User: The target is the Cellvibrio phosphohistidine phosphatase SixA: MRLYILRHGQAEAQVTTDEARNLTDKGRADVKRVLEQRHSMIGKLDAIWASSLVRAQQTAAIASGYFPGVGIQTTDMLVPEAEPAALYEWLIQQGDTSSLLLVSHQPLVGRVVNQLCGMPLDFYPMATSSLAALVMEVPAVGLAHLLWQQHADAV
The starting design is an 88-residue minibinder: HSLFEEFKKLSEKFEKKMERVLEKIRERMEEREEEFAKAAAEGGKPPSEEEIAFLEEQNRESAAAAARLQARFEEELRELREKILRHL

Predicted structure:
Amino acid sequence: MRLYILRHGQAEAQVTTDEARNLTDKGRADVKRVLEQRHSMIGKLDAIWASSLVRAQQTAAIASGYFPGVGIQTTDMLVPEAEPAALYEWLIQQGDTSSLLLVSHQPLVGRVVNQLCGMPLDFYPMATSSLAALVMEVPAVGLAHLLWQQHADAV
Amino acid sequence: HSLFEEFKKLSEKFEKKMERVLEKIRERMEEREEEFAKAAAEGGKPPSEEEIAFLEEQNRESAAAAARLQARFEEELRELREKILRHL
Repeated sequence: MRLYILRHGQAEAQVTTDEARNLTDKGRADVKRVLEQRHSMIGKLDAIWASSLVRAQQTAAIASGYFPGVGIQTTDMLVPEAEPAALYEWLIQQGDTSSLLLVSHQPLVGRVVNQLCGMPLDFYPMATSSLAALVMEVPAVGLAHLLWQQHADAV
Repeated sequence: HSLFEEFKKLSEKFEKKMERVLEKIRERMEEREEEFAKAAAEGGKPPSEEEIAFLEEQNRESAAAAARLQARFEEELRELREKILRHL
């Protein structure tokens, strides 16, 4: 399994609800720049999954433009407060998919990337628009390897 | 390709996948044993009760993940077998 974990782009401050926060212009540009740099190394994706929050959906919409024919699917397993163990169980049940893009939030993305790689929290930092590529036989703690990571400020 | 050949190929694919998963779990356990043996040889402390409990929890979680993957494979093979029986 190859797992690509994308933290949403920079978002506006809350005006109404947290769920409704939009990406900033900088956030949109950062996501584009990260995907432009790495989409060819990803190659074929089987699915894009995103949290229901507006900023994650907007980030996924930008990313989907780099993977023709791959639709965006939504799951509550990717909201900020989701438990990594629940996400791992859900990933096991997604059938024989070999390549997934997950669009999510801190603290979840930082917990997932580092736990799967068997690293301390924040060993691989996850800023907004950061993209991490993992490979594993099964999603469980310490059974993944980081292939690469891309940050918006390092493009 | 007959549905029987498809079933056989899928079964072999799942068996190989389970072998790789169990090998990765075993490799992680061996790496920890090597780390403890190296620390002991260099005059280091034995692992604490907390470190042992953490490793045991990781092993249980990995075993549960392997069991869930096996259950998924068994269900996929069962569905294909039912499809074969409907075509007989």
How does it sit?

Model: Two binder helices lie against a largely loop-built surface. On the first, K13 forms a salt bridge with target D96, K17 and R20 pair with target E137, and V21, I25 and R28 cover target V138, G142 and L143. On the second, Q58 touches target V141, while R68, L69 and R72 meet the target helix carrying E89, I92 and Q93. All structures and binding outcomes here are computed predictions, not measurements.

User: Each trial starts from the working design, the best so far. Would K17R with I25T disrupt binding?

Model: Yes, predicted binding is severely disrupted, and no reliable pose emerges. K17 normally engages both the charge and the backbone of target E137, and I25 rests on target L143. Arginine keeps the charge but changes the geometry, while threonine offers less hydrophobic surface. Either could be responsible.

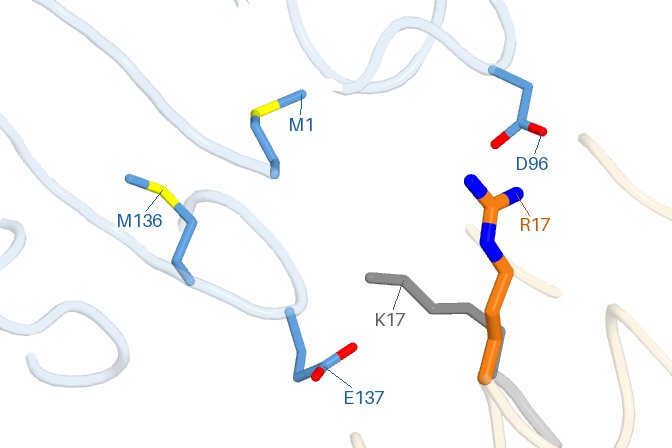
K17R near target D96 and E137, with the old side chain gray, the new one orange and target residues blue. Dashes in these pictures mark polar contacts in a single prediction; the text goes by what most predictions agree on, which may be fewer bonds.

User: Is the binder worse after K8A, K24A and F54H?

Model: No, it is predicted to bind better and becomes the working design. Positions 8 and 54 have no steady target contact before or after, and A24 still touches target E137. R28 moves its backbone hydrogen bond from target V141 to G142, and A65 settles against target V138. Trimming the lysine may allow closer seating, but its effect isn't isolated.

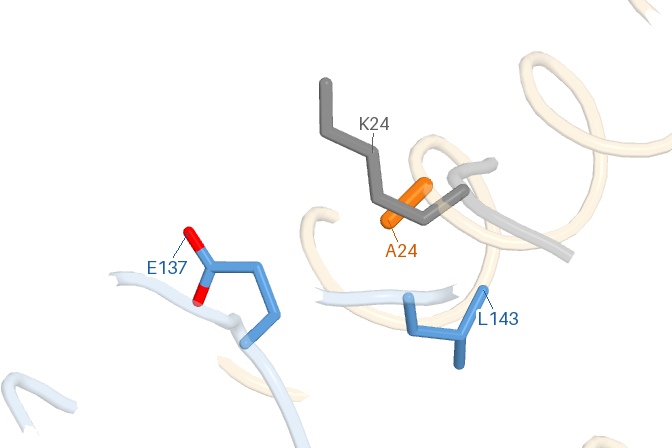
K24A beside target E137 and L143.

User: Do K17E, Q58F and R68H together enhance binding?

Model: No, they sharply reduce predicted binding and leave no dependable pose. K17E puts a negative charge opposite target E137, and histidine is poorly suited to replace R68's salt bridge with target E89. Phenylalanine may also crowd target V141, which Q58 touches.

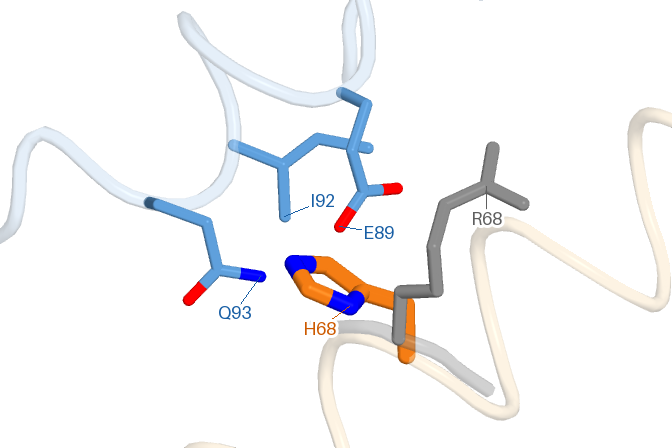
R68H near target E89, I92 and Q93.

User: Is the variant with R26P and A65G a stronger binder than the working design?

Model: No, it is predicted to be weaker. Position 26 makes no steady contact, but glycine at 65 gives up packing on target V138 and only grazes A140. The pose shifts, and R68 leaves target I92. Proline and glycine both tend to destabilize helices, which may explain the movement.

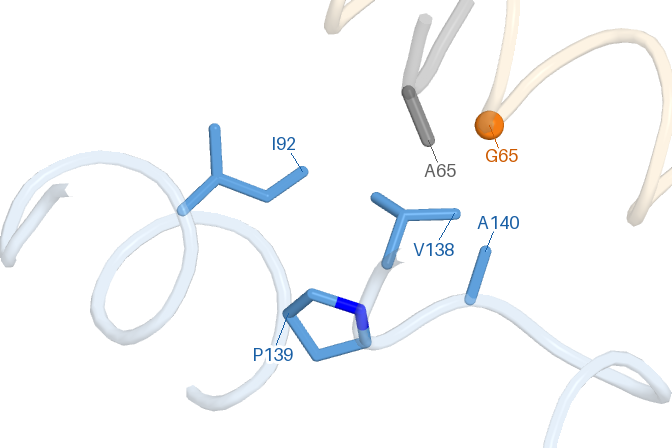
A65G near target I92, V138 and A140.

User: Say what E61Q with E75R does to the interaction.

Model: It tightens the modelled interaction, and both replacements are carried forward. Position 61 only brushes target A140 and V141 with either residue, while R75 gains a hydrogen bond to target Q93 where glutamate had no steady contact. Removing two negative charges may also suit this fairly acidic site.

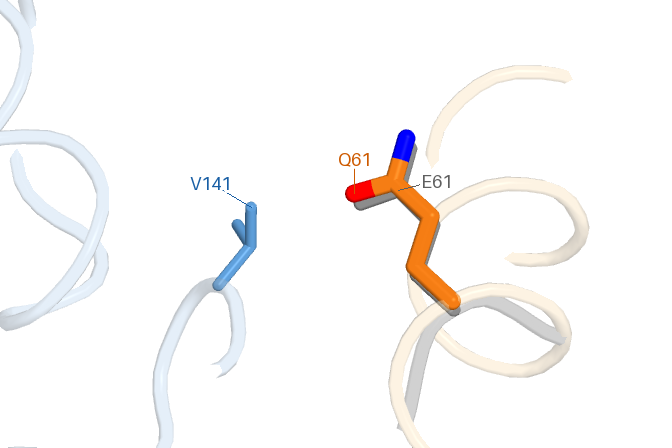
E61Q beside target V141.

User: Should I prioritize A65F with R72L?

Model: No, predicted binding falls steeply, with no credible pose. A65 sits against target V138, where a phenyl ring may not fit. R72 hydrogen-bonds to the backbone of target I92 and Q94, which a leucine side chain cannot do.

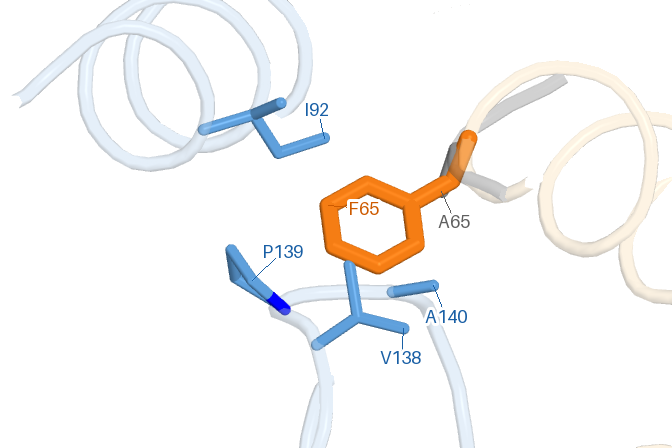
A65F near target I92, V138 and A140.

User: Would S11A with R26P disrupt binding?

Model: Yes, predicted binding weakens. Neither position holds the target directly, yet the pose moves: K13 loses its salt bridge to target D96, V21 leaves target E137, and I25 leaves target L143, despite new contacts with target H145. Both variants containing R26P shift and weaken, suggesting that proline distorts the first helix.

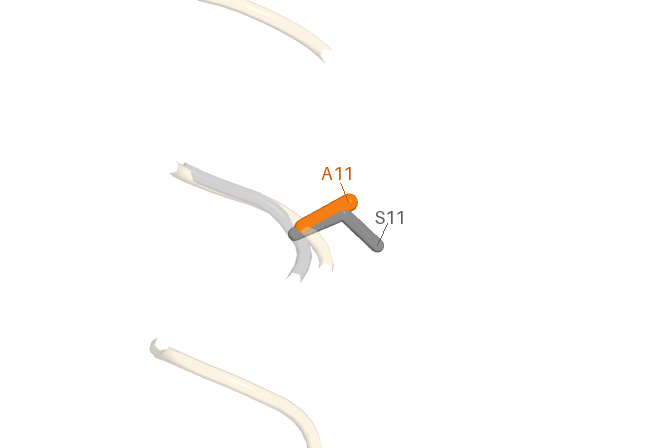
S11A, with no target residue close enough to draw.

User: Does the binder fare worse with K17R, S62D and R75S?

Model: Yes, far worse in the prediction, which finds no trustworthy pose. Serine is probably too short for R75's hydrogen bond to target Q93, and aspartate brings charge to where S62 skims hydrophobic target A140, V141 and L143. K17R again alters the residue holding target E137, making it a suspect, though it is never tested alone.

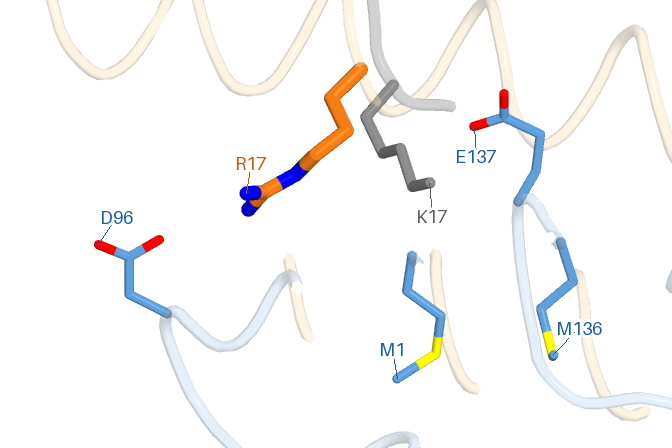
K17R near target D96 and E137.

User: Does the R28D and R72E variant enhance binding?

Model: No, predicted binding drops drastically and no pose is convincing. The two arginines donate hydrogen bonds to the target backbone, R28 at G142 and R72 at I92 and Q94. Carboxylates cannot donate those bonds and are likely to be repelled by carbonyl oxygens.

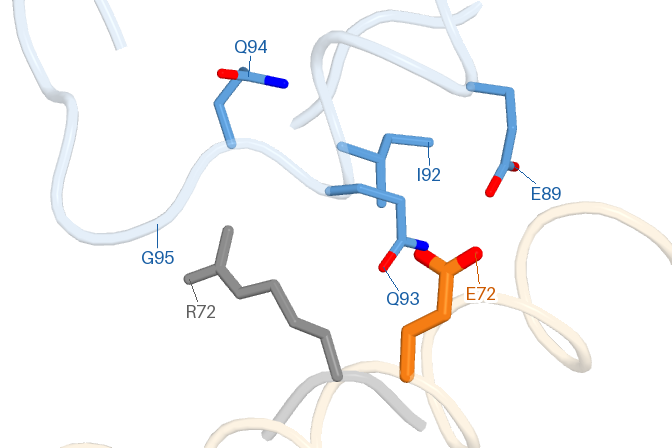
R72E near target I92, Q93, Q94 and G95.

User: Is the variant with Q58V and R72H stronger?

Model: Yes, it is predicted to be stronger and becomes the working design. V58 keeps the contact with target V141 and adds G118. H72 trades arginine's backbone bonds for packing against target I92 and Q93. Meanwhile R28 gains backbone bonds to target C117 and A144 and lies against H145. These gains apparently outweigh the losses, which include R75's bond to target Q93 and A65's contact with V138.

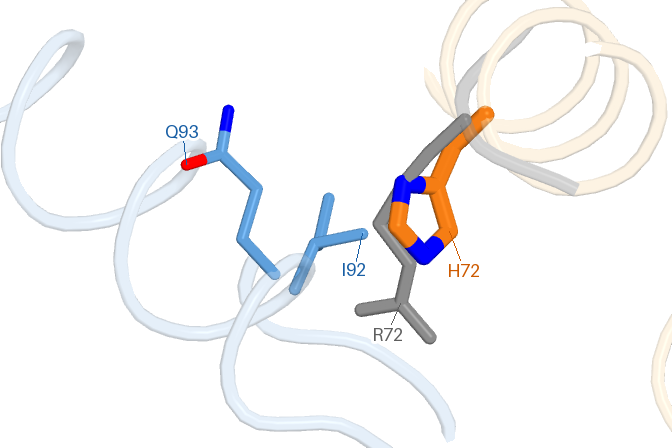
R72H beside target I92 and Q93.

User: What do R28Y and R32Y do to the interaction?

Model: They greatly loosen it in the model. R28 bonds to the backbone of target C117, G142 and A144, whereas Y28 merely rests on G142 and L143. Y32 loses R32's hold on target G142 altogether. The pose shifts, and H54 comes away from target M119 and P120. Tyrosine seems unable to replace arginine's multiple hydrogen-bond donors here.

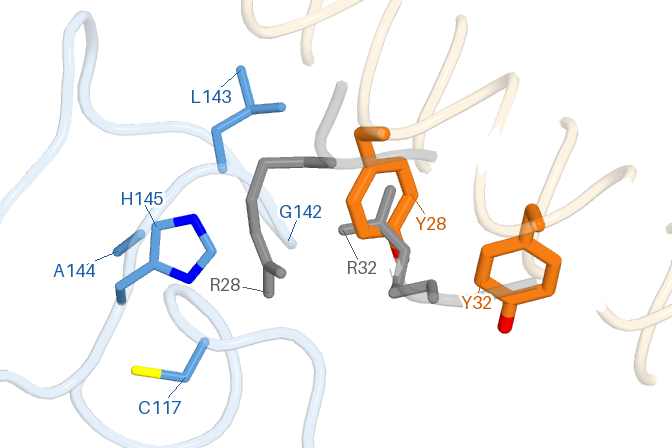
R28Y and R32Y near target C117, G142, L143, A144 and H145.

User: Should I prioritize R20Q, V58P and R68M together?

Model: No, expected binding collapses, with no reliable pose. Neutral side chains cannot keep the salt bridges from R20 to target E137 and from R68 to target E89. Proline may also bend the second helix where V58 meets target G118 and V141.

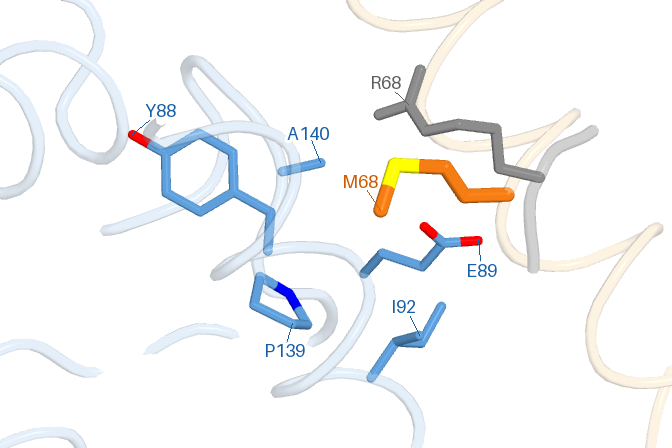
R68M near target Y88, E89 and I92.

User: Would A24Y with V58L disrupt binding?

Model: Yes, predicted binding suffers badly. Y24 keeps alanine's contact with target E137 and adds hydrogen bonds to target H145 and the L143 backbone. But R28 loses its contacts with target C117, A144 and H145, and L58 keeps target V141 without G118. The tyrosine may be displacing a more valuable neighbour.

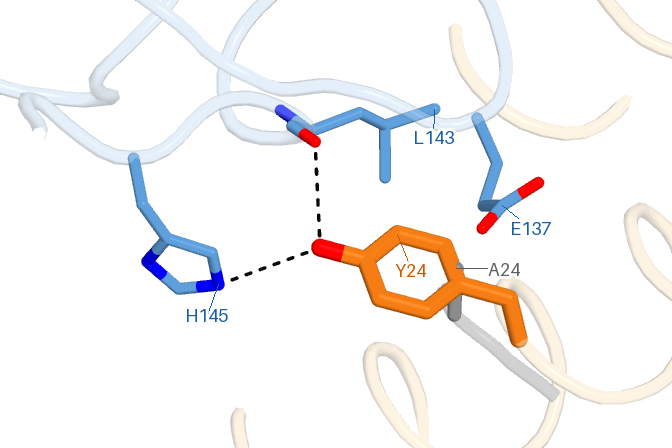
A24Y beside target E137, L143 and H145.

User: Is the binder worse after A24V and S62T?

Model: Yes, it is predicted to bind worse. V24 still touches target E137, and T62 retains serine's backbone bond to target V141 and its packing on L143. However, the hydrogen bonds from R28 to target C117 and from E31 to target H145 disappear. The branched side chains may slightly disturb the fit or the helices.

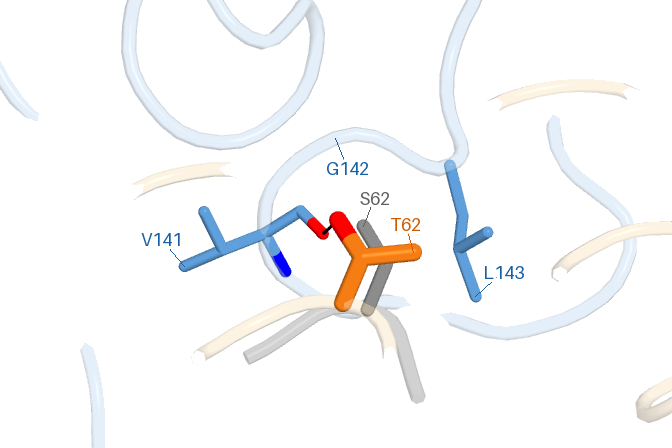
S62T beside target V141, G142 and L143.

User: Do K9A, E23A and E35F together enhance binding?

Model: No, they reduce predicted binding. None of these positions has a steady target contact before or after. K17 and R20 gain salt bridges to target D96, while E31 loses target H145 and L69 loses target V138. The contacts don't clearly explain the decline.

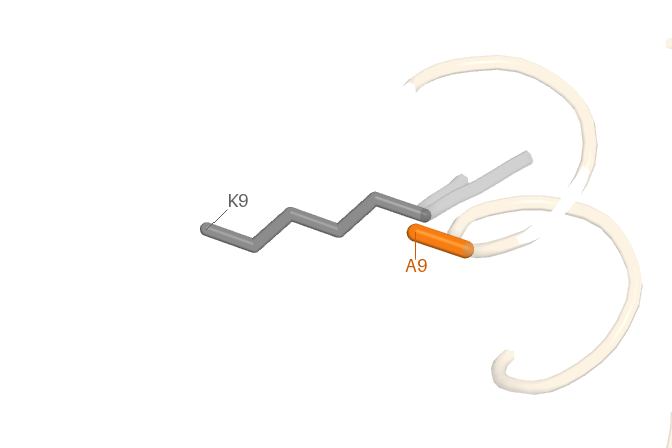
K9A, with no target residue close enough to draw.

User: Is the P46G and P47L variant stronger?

Model: No, it is weaker in the prediction. Both positions lie in the binder's connecting loop and make no steady target contact. Still, V58 leaves target V141, S62 leaves target L143, and R28 loses its bond to target G142, though R32 gains one to C117. The rigid prolines may help position the helices.

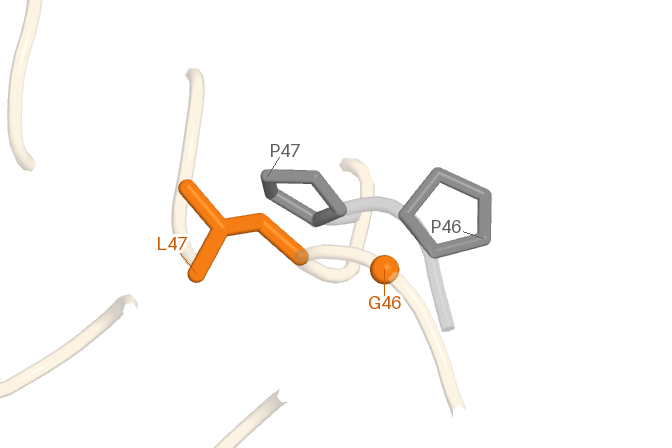
P46G and P47L, with no target residue close enough to draw.

User: Say what K13E with R20L does to the interaction.

Model: It loosens the computed interaction greatly. L20 only grazes target E137, giving up R20's salt bridge and packing. K13's faint contact with target D96 vanishes with glutamate, and V58 loses target V141. Both replacements remove positive charge facing acidic residues, a plausible cause.

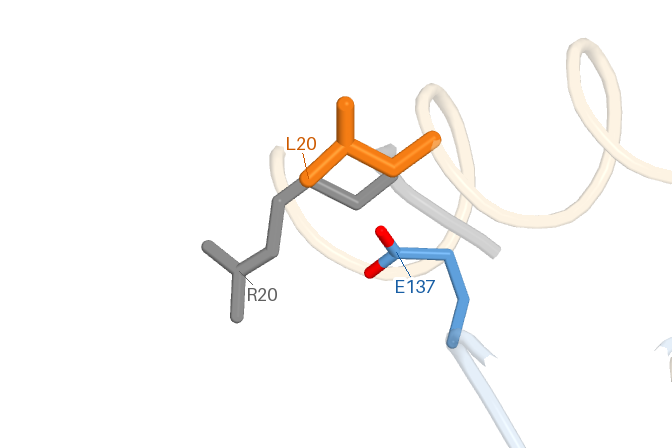
R20L beside target E137.

User: Which design is best overall?

Model: The one carrying K8A, K24A, F54H, Q58V, E61Q, R72H and E75R. It is predicted to bind far better than the start, and its interface is modelled with confidence.
Its sequence is: HSLFEEFAKLSEKFEKKMERVLEAIRERMEEREEEFAKAAAEGGKPPSEEEIAHLEEVNRQSAAAAARLQAHFERELRELREKILRHL

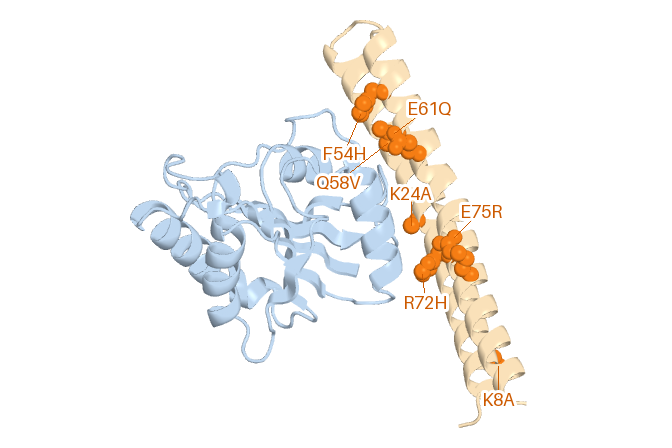
The final complex, with the target pale blue, the binder pale orange and side chains that differ from the start as orange spheres.

User: What does this target want from a binder?

Model: The predictions favor positive side chains opposite its acidic residues: binder K17 and R20 at target E137, and R68 at target E89. They also favor hydrogen-bond donors for its exposed backbone, chiefly binder R28 at target C117, G142 and A144, supported by R32 and S62. Binder E31 adds a bond to target H145.

Around these, modest hydrophobic side chains fit: binder V21 and L69 on target V138, I25 on L143, and V58 on G118 and V141. Binder H54 covers target M119 and P120, and H72 covers target I92 and Q93. Alanine appears to suit binder positions 24 and 65.

The predictions disfavor acidic or neutral replacements for the salt-bridging residues, giving up R28, extra bulk at 24, 58, 62 or 65, proline within the helices, and removing the loop prolines. Because every trial combines replacements, these preferences for individual positions remain inferences.